Designing a minibinder for a nucleotidyltransferase domain-containing protein

The surface covered by the binder runs across a short stretch of β-sheet and the helices and loops beside it. It mixes exposed aromatic side chains with acidic and basic ones. The target is a nucleotidyltransferase domain-containing protein, and the binder is a 64-residue miniprotein that presents two helices to it. All structures and binding effects described here come from computation and are not experimental results.

Target sequence: MVERSRRPHAQDGRQEAEEVISRIVKVIEQRYRPESIILFGSHAYGTPTEESDIDLLIVKRTRKPFHERYAEVSGLIRDVRRGWAVSTFVISPSELRERLRMGDQFLTEVMSRGRRLYGPEGVPPAG

Starting binder sequence: MDAEERARRSSKRMRSPRRFFRFELRSMIRRGSSAEEIASLLRQMVEVAKEDGVDPVPFLRAVL

Folding the sequences together gives this model.
Amino acid sequence: MVERSRRPHAQDGRQEAEEVISRIVKVIEQRYRPESIILFGSHAYGTPTEESDIDLLIVKRTRKPFHERYAEVSGLIRDVRRGWAVSTFVISPSELRERLRMGDQFLTEVMSRGRRLYGPEGVPPAG
Amino acid sequence: MDAEERARRSSKRMRSPRRFFRFELRSMIRRGSSAEEIASLLRQMVEVAKEDGVDPVPFLRAVL
């Protein structure tokens, strides 16, 4: 009876990660108001471990230097990430287009294999 | 946990920022960017590592 109400350990960890990701996306959506949010890396298309970062690509129109964007989002999610390691990678739409045009293999992988968690389809580029 | 294990765990973190900065740095070098521009990128990498509480030195090493 008590055992039946408990989920398998692997399922519990995955559910915890999904809940944290959902909370993070909601905070970013509401307080940062980006164009889109894309989950990538092991949590999107790999086999995540407890030590795996939650990897988010955030497309947001901004002229701030990368490290200021990173710090801004990191601060917004600090209370909701609850000990999970999160990489919040912020790029503008024009920077994303330019890098893809230049053959950035990392961003090409993110855009083709990542999971869009927020934002309109095709913000850019549609893979 | 000794210093080497701690450093290894820290280097596993921030894979996405490492991959992003590696491409940007290689692109800058390929197109002949100035030393000042490259130094500015390295300073940004240090600030990102600090924001995550990660030792900047192993992070820079993993990018370079």

Each variant is made from the best design so far, called the baseline, and compared with it. Mutations always refer to the binder.

We begin with Q44L, in the binder's second helix. Q44 hydrogen bonds to the backbone of target F66 and rests against target H67. The mutation is predicted to be strongly deleterious, and the variant has no reliably modelled binding position. Leucine cannot make that side-chain hydrogen bond, but without a dependable structure the cause is uncertain.

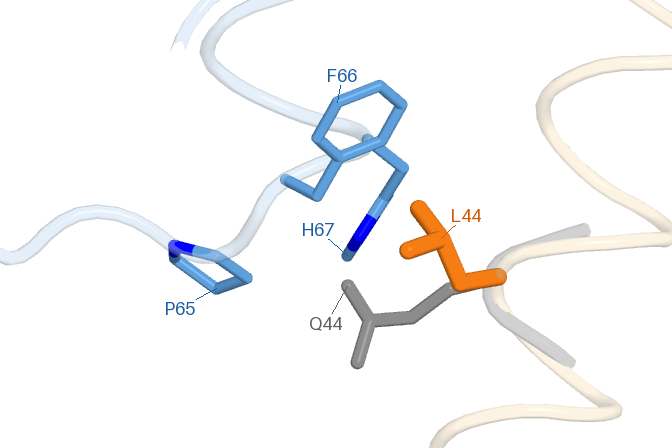
Q44L overlaid on the baseline pose, with the old side chain in gray, the new one in orange and target P65, F66 and H67 in blue. These views use one predicted model apiece and draw its polar contacts as dashes; the text goes by what most predictions agree on, which may be fewer bonds.

The next variant combines R19Q, Q44A and K50E. R19, in the first helix, lies on target F106 and forms a salt bridge with target E109, Q44 meets target F66 and H67, and K50 has no lasting contact. The prediction is again strongly deleterious, with no trustworthy complex. Two polar interactions are removed together, so neither can be singled out.

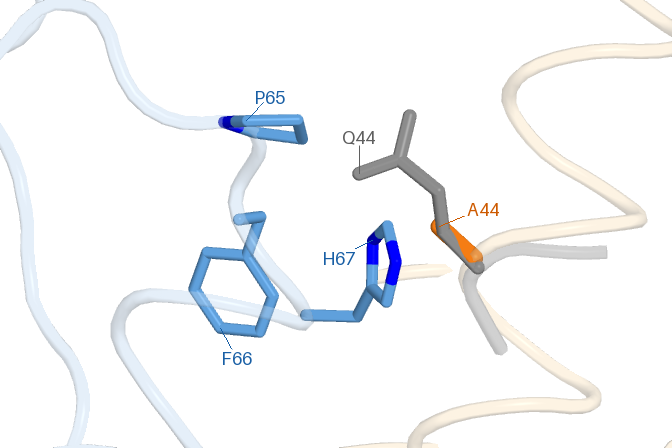
Q44A overlaid on the baseline pose, near target P65, F66 and H67.

Now consider R13W, R15K, Q44N and E51D. R13 pairs with target D53 and touches A85, while R15 makes no regular contact. Binder E51 lies along target Y70, A71 and S74 and pairs with R78. This set is predicted to be highly deleterious, and its placement is unresolved. Losing the charge at 13 or shortening the side chains at 44 and 51 could each contribute.

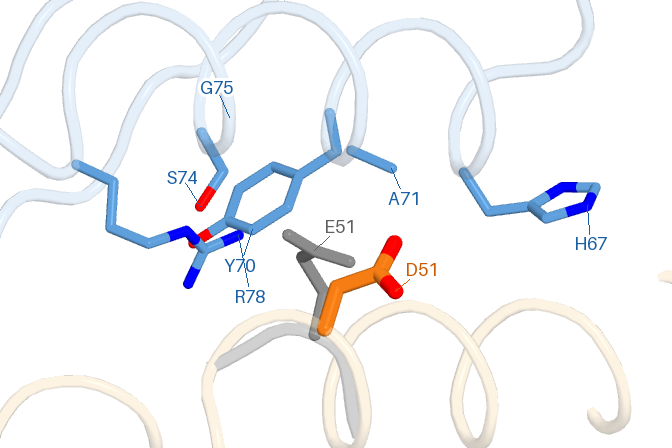
E51D overlaid on the baseline pose, with target Y70, A71, S74 and R78 among the residues shown.

R13L, P17H and F21Y all fall in the first helix, where R13 reaches target D53, P17 touches target Y70 and F21 touches target F66. Together they are predicted to be strongly deleterious. No convincing pose emerges, although the loss of the D53 salt bridge is a possible cause shared with the previous variant.

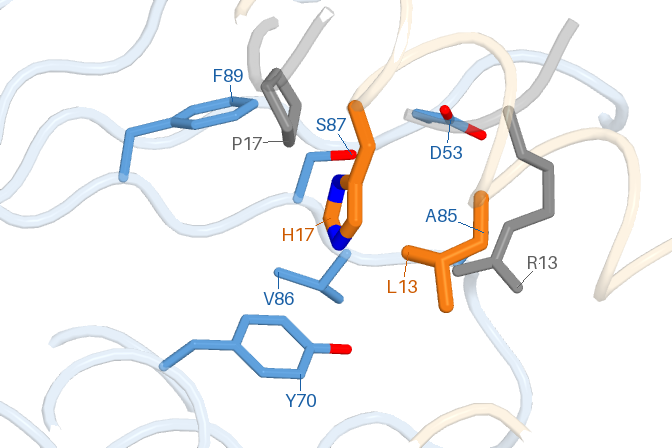
P17H and R13L, with target D53, Y70, A85, S87 and F89.

S16K is paired with Q44R. S16 hydrogen bonds to target D55 and touches F40 and F106, and Q44 sits at target F66 and H67. A large deleterious effect is predicted, once more without a credible complex. Such repeated collapse suggests that the starting pose is easily upset, so these variants say little about individual side chains.

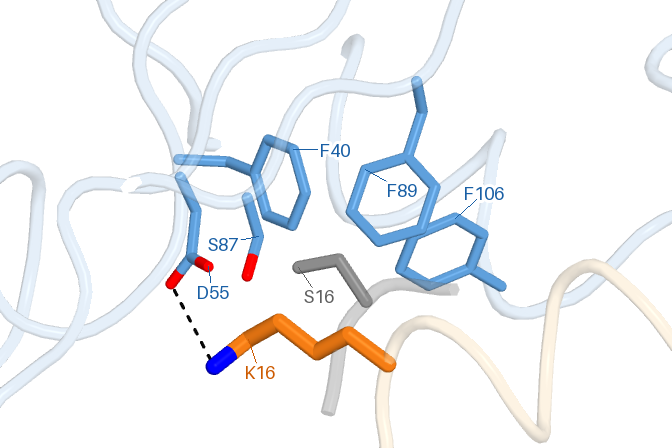
S16K, with target F40, D55, F89 and F106.

L41I changes a second-helix residue that has no persistent contact with the target. It is predicted to be strongly beneficial and becomes the baseline. I41 makes no regular contact either, but the first helix shifts its interactions. Binder R9 and K12 gain hydrogen bonds to the target backbone, while S16 loses target F40 and D55, and R19 loses its salt bridge. The β-branched isoleucine may alter how the helices pack together, though the contacts do not explain the size of the gain.

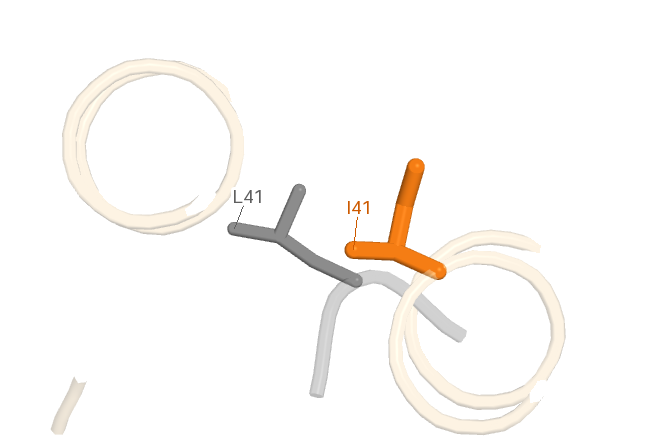
L41I, with no target residue close enough to be drawn.

On this baseline we examine P17H, F23G and Q44A. P17 touches target F66 and Y70, F23 covers target R99, M102 and D104, and Q44 lies against target P65 and H67 while bonding to the F66 backbone. The combination is predicted to be beneficial and is carried forward. The binder shifts, placing H17 on target strand residues S87 and F89 and A44 on target F66 and H67, while G23 hardly reaches the target. Smaller side chains at 23 and 44 may let the helices settle differently. Notice that P17H and Q44A both appeared in deleterious variants, so their effects may depend on the surrounding sequence.

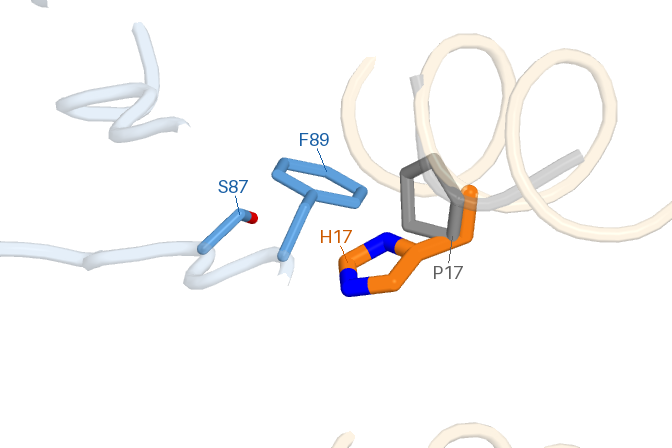
P17H beside target S87 and F89, with the old binder overlaid on the new pose.

Next come M28A, E47L, E51D and L64R. M28 contacts target F66, E47 lies on target Y70, binder E51 only grazes that tyrosine, and L64 has no stable contact. The predicted effect is neutral, so the baseline stands. L47 spans target H67 and Y70 and D51 hydrogen bonds to Y70, but binder residues 20 and 28 lose target F66, and other packing on R99 and M102 disappears. Gains and losses may cancel.

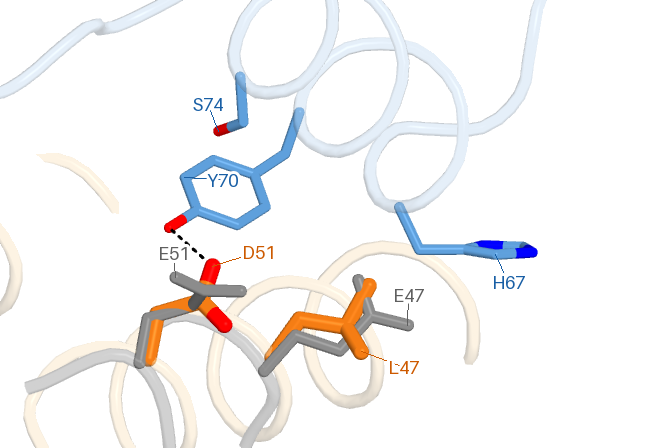
E51D and E47L, with target H67, Y70 and S74.

R31E reverses a charge at the end of the first helix, where R31 just brushes target E95. The mutation is predicted to be deleterious. E31 lies against target E98, and repulsion between the carboxylates is the likely reason. Binder S27 also loses target M102.

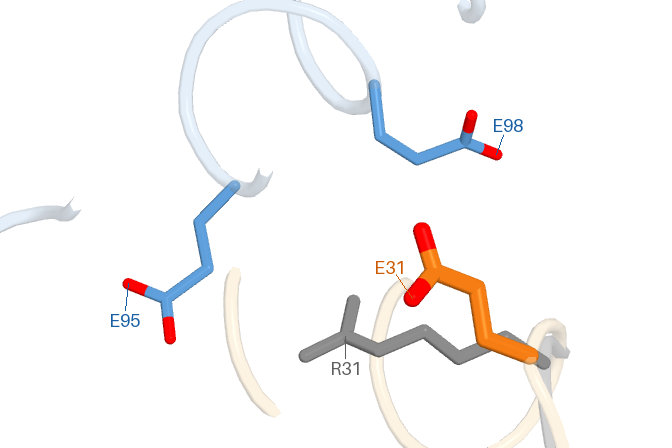
R31E, with target E95 and E98.

R30E makes the same reversal next door, where R30 rests on target M102. Here the prediction is strongly deleterious. E30 still touches M102, but binder S27 loses that residue, H17 loses target S87, and R19 loses a backbone hydrogen bond to target R99. The altered charge may unsettle the whole helix, although the local contact does not show why.

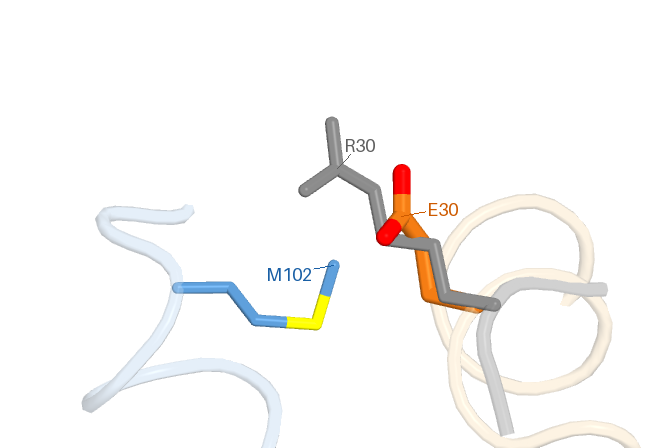
R30E, with target M102.

S16A, G23N and E24I are tested together. S16 touches target F89, and G23 skims target R99 and D104. E24 packs against target F66 and pairs with R99, but also sits near the like-charged E95. The variant is predicted to be deleterious. N23 gains a hydrogen bond to target D104, yet I24 keeps only F66, A16 makes little contact, and the backbone hydrogen bonds from binder R19 and F20 to target R99 vanish. Extra bulk at 23 or 24 may displace the helix.

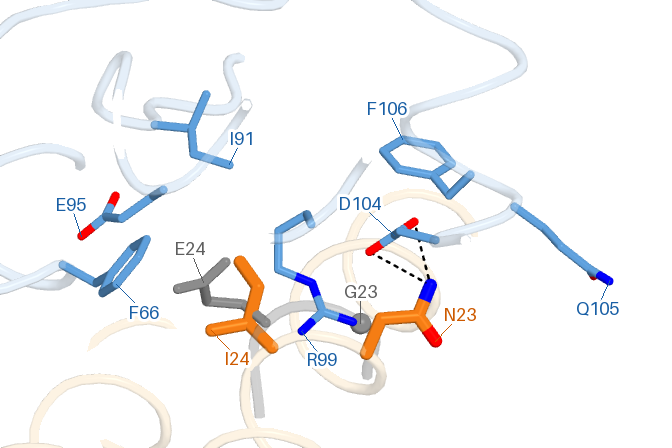
E24I and G23N, with target F66, E95, R99 and D104 among the residues shown.

R43L replaces a second-helix arginine that packs against and hydrogen bonds to target H67. It is predicted to be neutral and is not kept. L43 preserves the packing, while the hydrogen bonds from both position 43 and binder S40 to H67 are lost. Those bonds appear to contribute little.

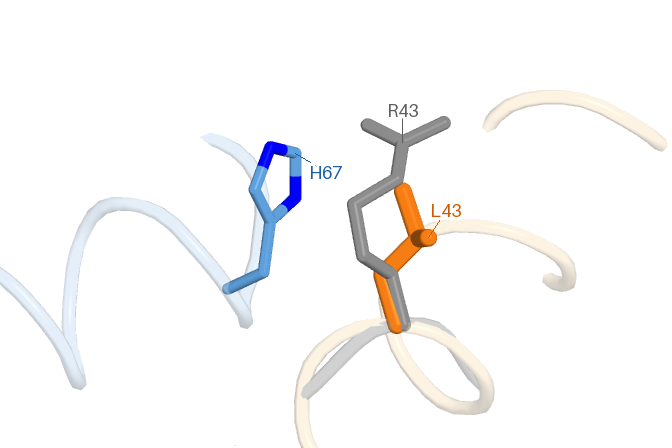
R43L, with target H67.

E47M changes the glutamate lying on target Y70. The model predicts a beneficial effect, and this becomes the baseline. M47 covers both H67 and Y70 of the target, even as binder S40 and R43 lose their hydrogen bonds to H67. A flexible nonpolar chain probably suits these rings better than a carboxylate, which is costly to remove from water.

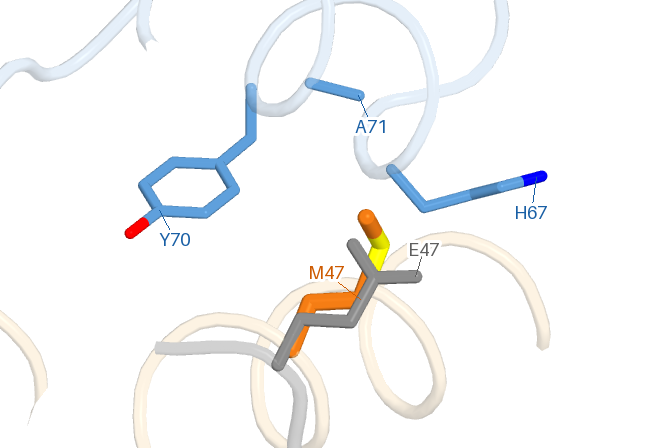
E47M, with target H67, Y70 and A71.

R43L is now tried with M47 present, where R43 only packs against target H67. Again the prediction is neutral, and arginine stays. Leucine makes the same contact, suggesting that the hydrocarbon part of either side chain suffices.

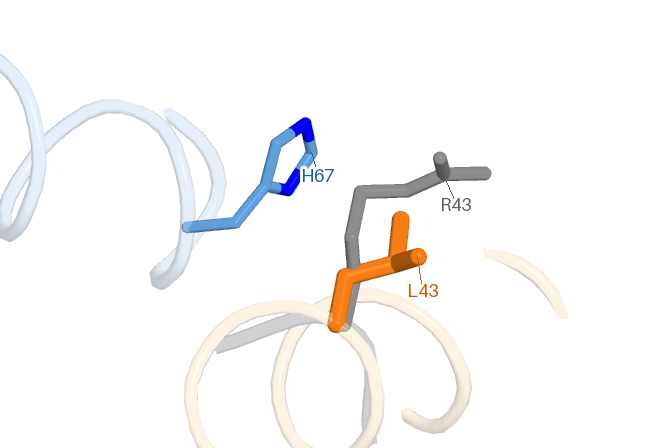
R43L in the M47 background, with target H67.

The following variant carries E24A, E37Y, M45A and M47L. E24 touches target F66 and pairs with R99 close to E95, M47 covers target H67 and Y70, and neither E37 nor M45 regularly meets the target. The set is predicted to be beneficial, and all four are retained. Y37 packs on target P65 and F66 and hydrogen bonds to R69 and E95. A24 keeps F66 and sheds both the salt bridge and the like-charge contact, L47 covers the same rings as methionine, and A45 stays off the interface. The tyrosine and the relief of repulsion are plausible contributors, but neither is isolated.

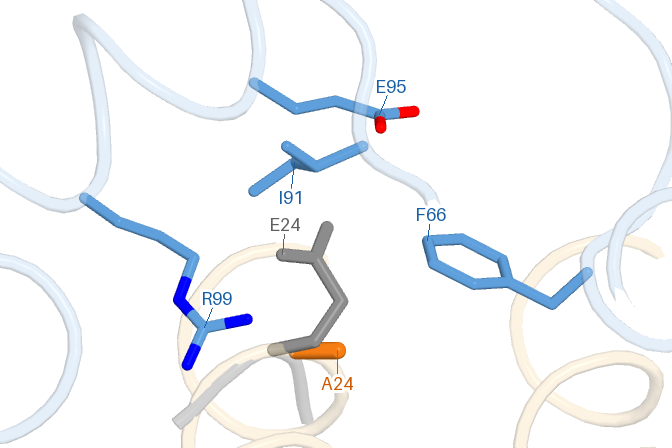
E24A, with target F66, I91, E95 and R99.

S16K returns, this time with S33A. S16 touches target F89, while S33 lies in the binder's connecting loop without a steady contact. This pair is predicted to be beneficial and joins the baseline. K16 lies across F89 and forms a salt bridge with target D55, whereas A33 adds no contact. Lysine's long chain and charged tip suit this aromatic and acidic site, making it the likelier contributor. Its earlier, deleterious appearance involved Q44R and the starting sequence.

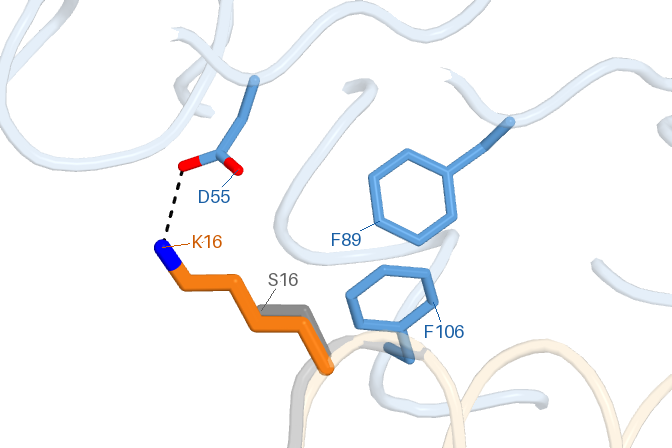
S16K, with target D55, F89 and F106.

E51N alters the binder glutamate that now hydrogen bonds to target Y70 and S74 and pairs with R78. The change is predicted to be neutral and is not adopted. N51 keeps only the bond to Y70, so the other interactions, perhaps because they are exposed to water, seem to add little.

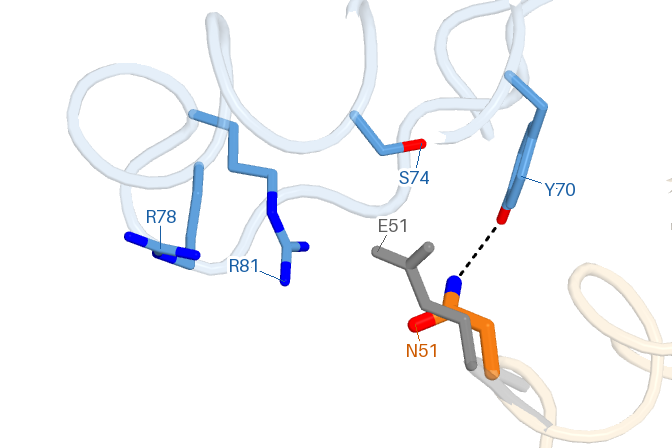
E51N, with target Y70, S74, R78 and R81.

E5K, near the binder's N-terminus, replaces a residue with no sustained target contact. Its predicted effect is neutral, leaving the baseline unchanged. K5 touches target E51 without forming a salt bridge, and binder R30 comes close to the like-charged target R101. The added contact may be too peripheral to matter.

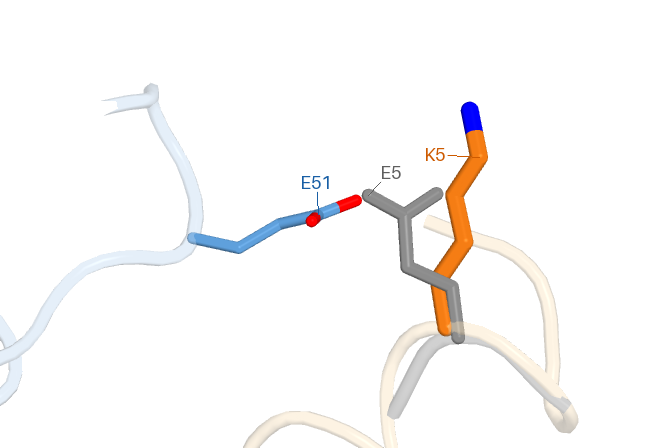
E5K, with target E51.

The best design overall is the baseline reached with S16K and S33A. Relative to the start it carries S16K, P17H, F23G, E24A, S33A, E37Y, L41I, Q44A, M45A and E47L. It is predicted to bind much better, with a confidently modelled interface in which I41 now touches target F66.

Final binder sequence: MDAEERARRSSKRMRKHRRFFRGALRSMIRRGASAEYIASILRAAVLVAKEDGVDPVPFLRAVL

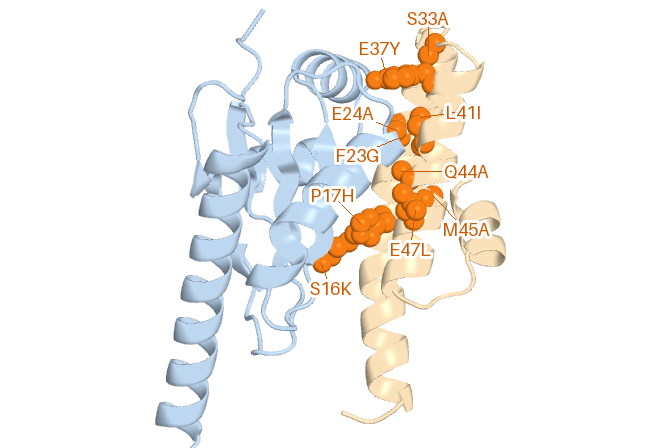
The final complex, with the target in pale blue, the binder in pale orange and side chains that differ from the start as orange spheres.

The predictions favor a binder that covers the target's aromatic residues with nonpolar surface. Binder F20 lies among target F66, F89, I91 and F106, and A24, Y37, I41 and A44 also gather around F66. Target H67 and Y70 suit methionine or leucine at binder position 47, while histidine at 17 rests on target F89. The best design has small residues at 23, 24 and 44 and isoleucine at 41, though only the isoleucine was tested alone.

Around this core, the predictions favor positive charge on the first helix. Binder R13, K16 and R19 pair with target D53, D55 and E109, and R30 and R31 lie on target M102 and E98. Acidic residues at 30 and 31 are the clearest things to avoid, and added bulk at 23 and 24 deserves caution. Binder positions 5, 43 and 51 appear more tolerant, and gaining or losing an exposed contact there changes predicted binding little.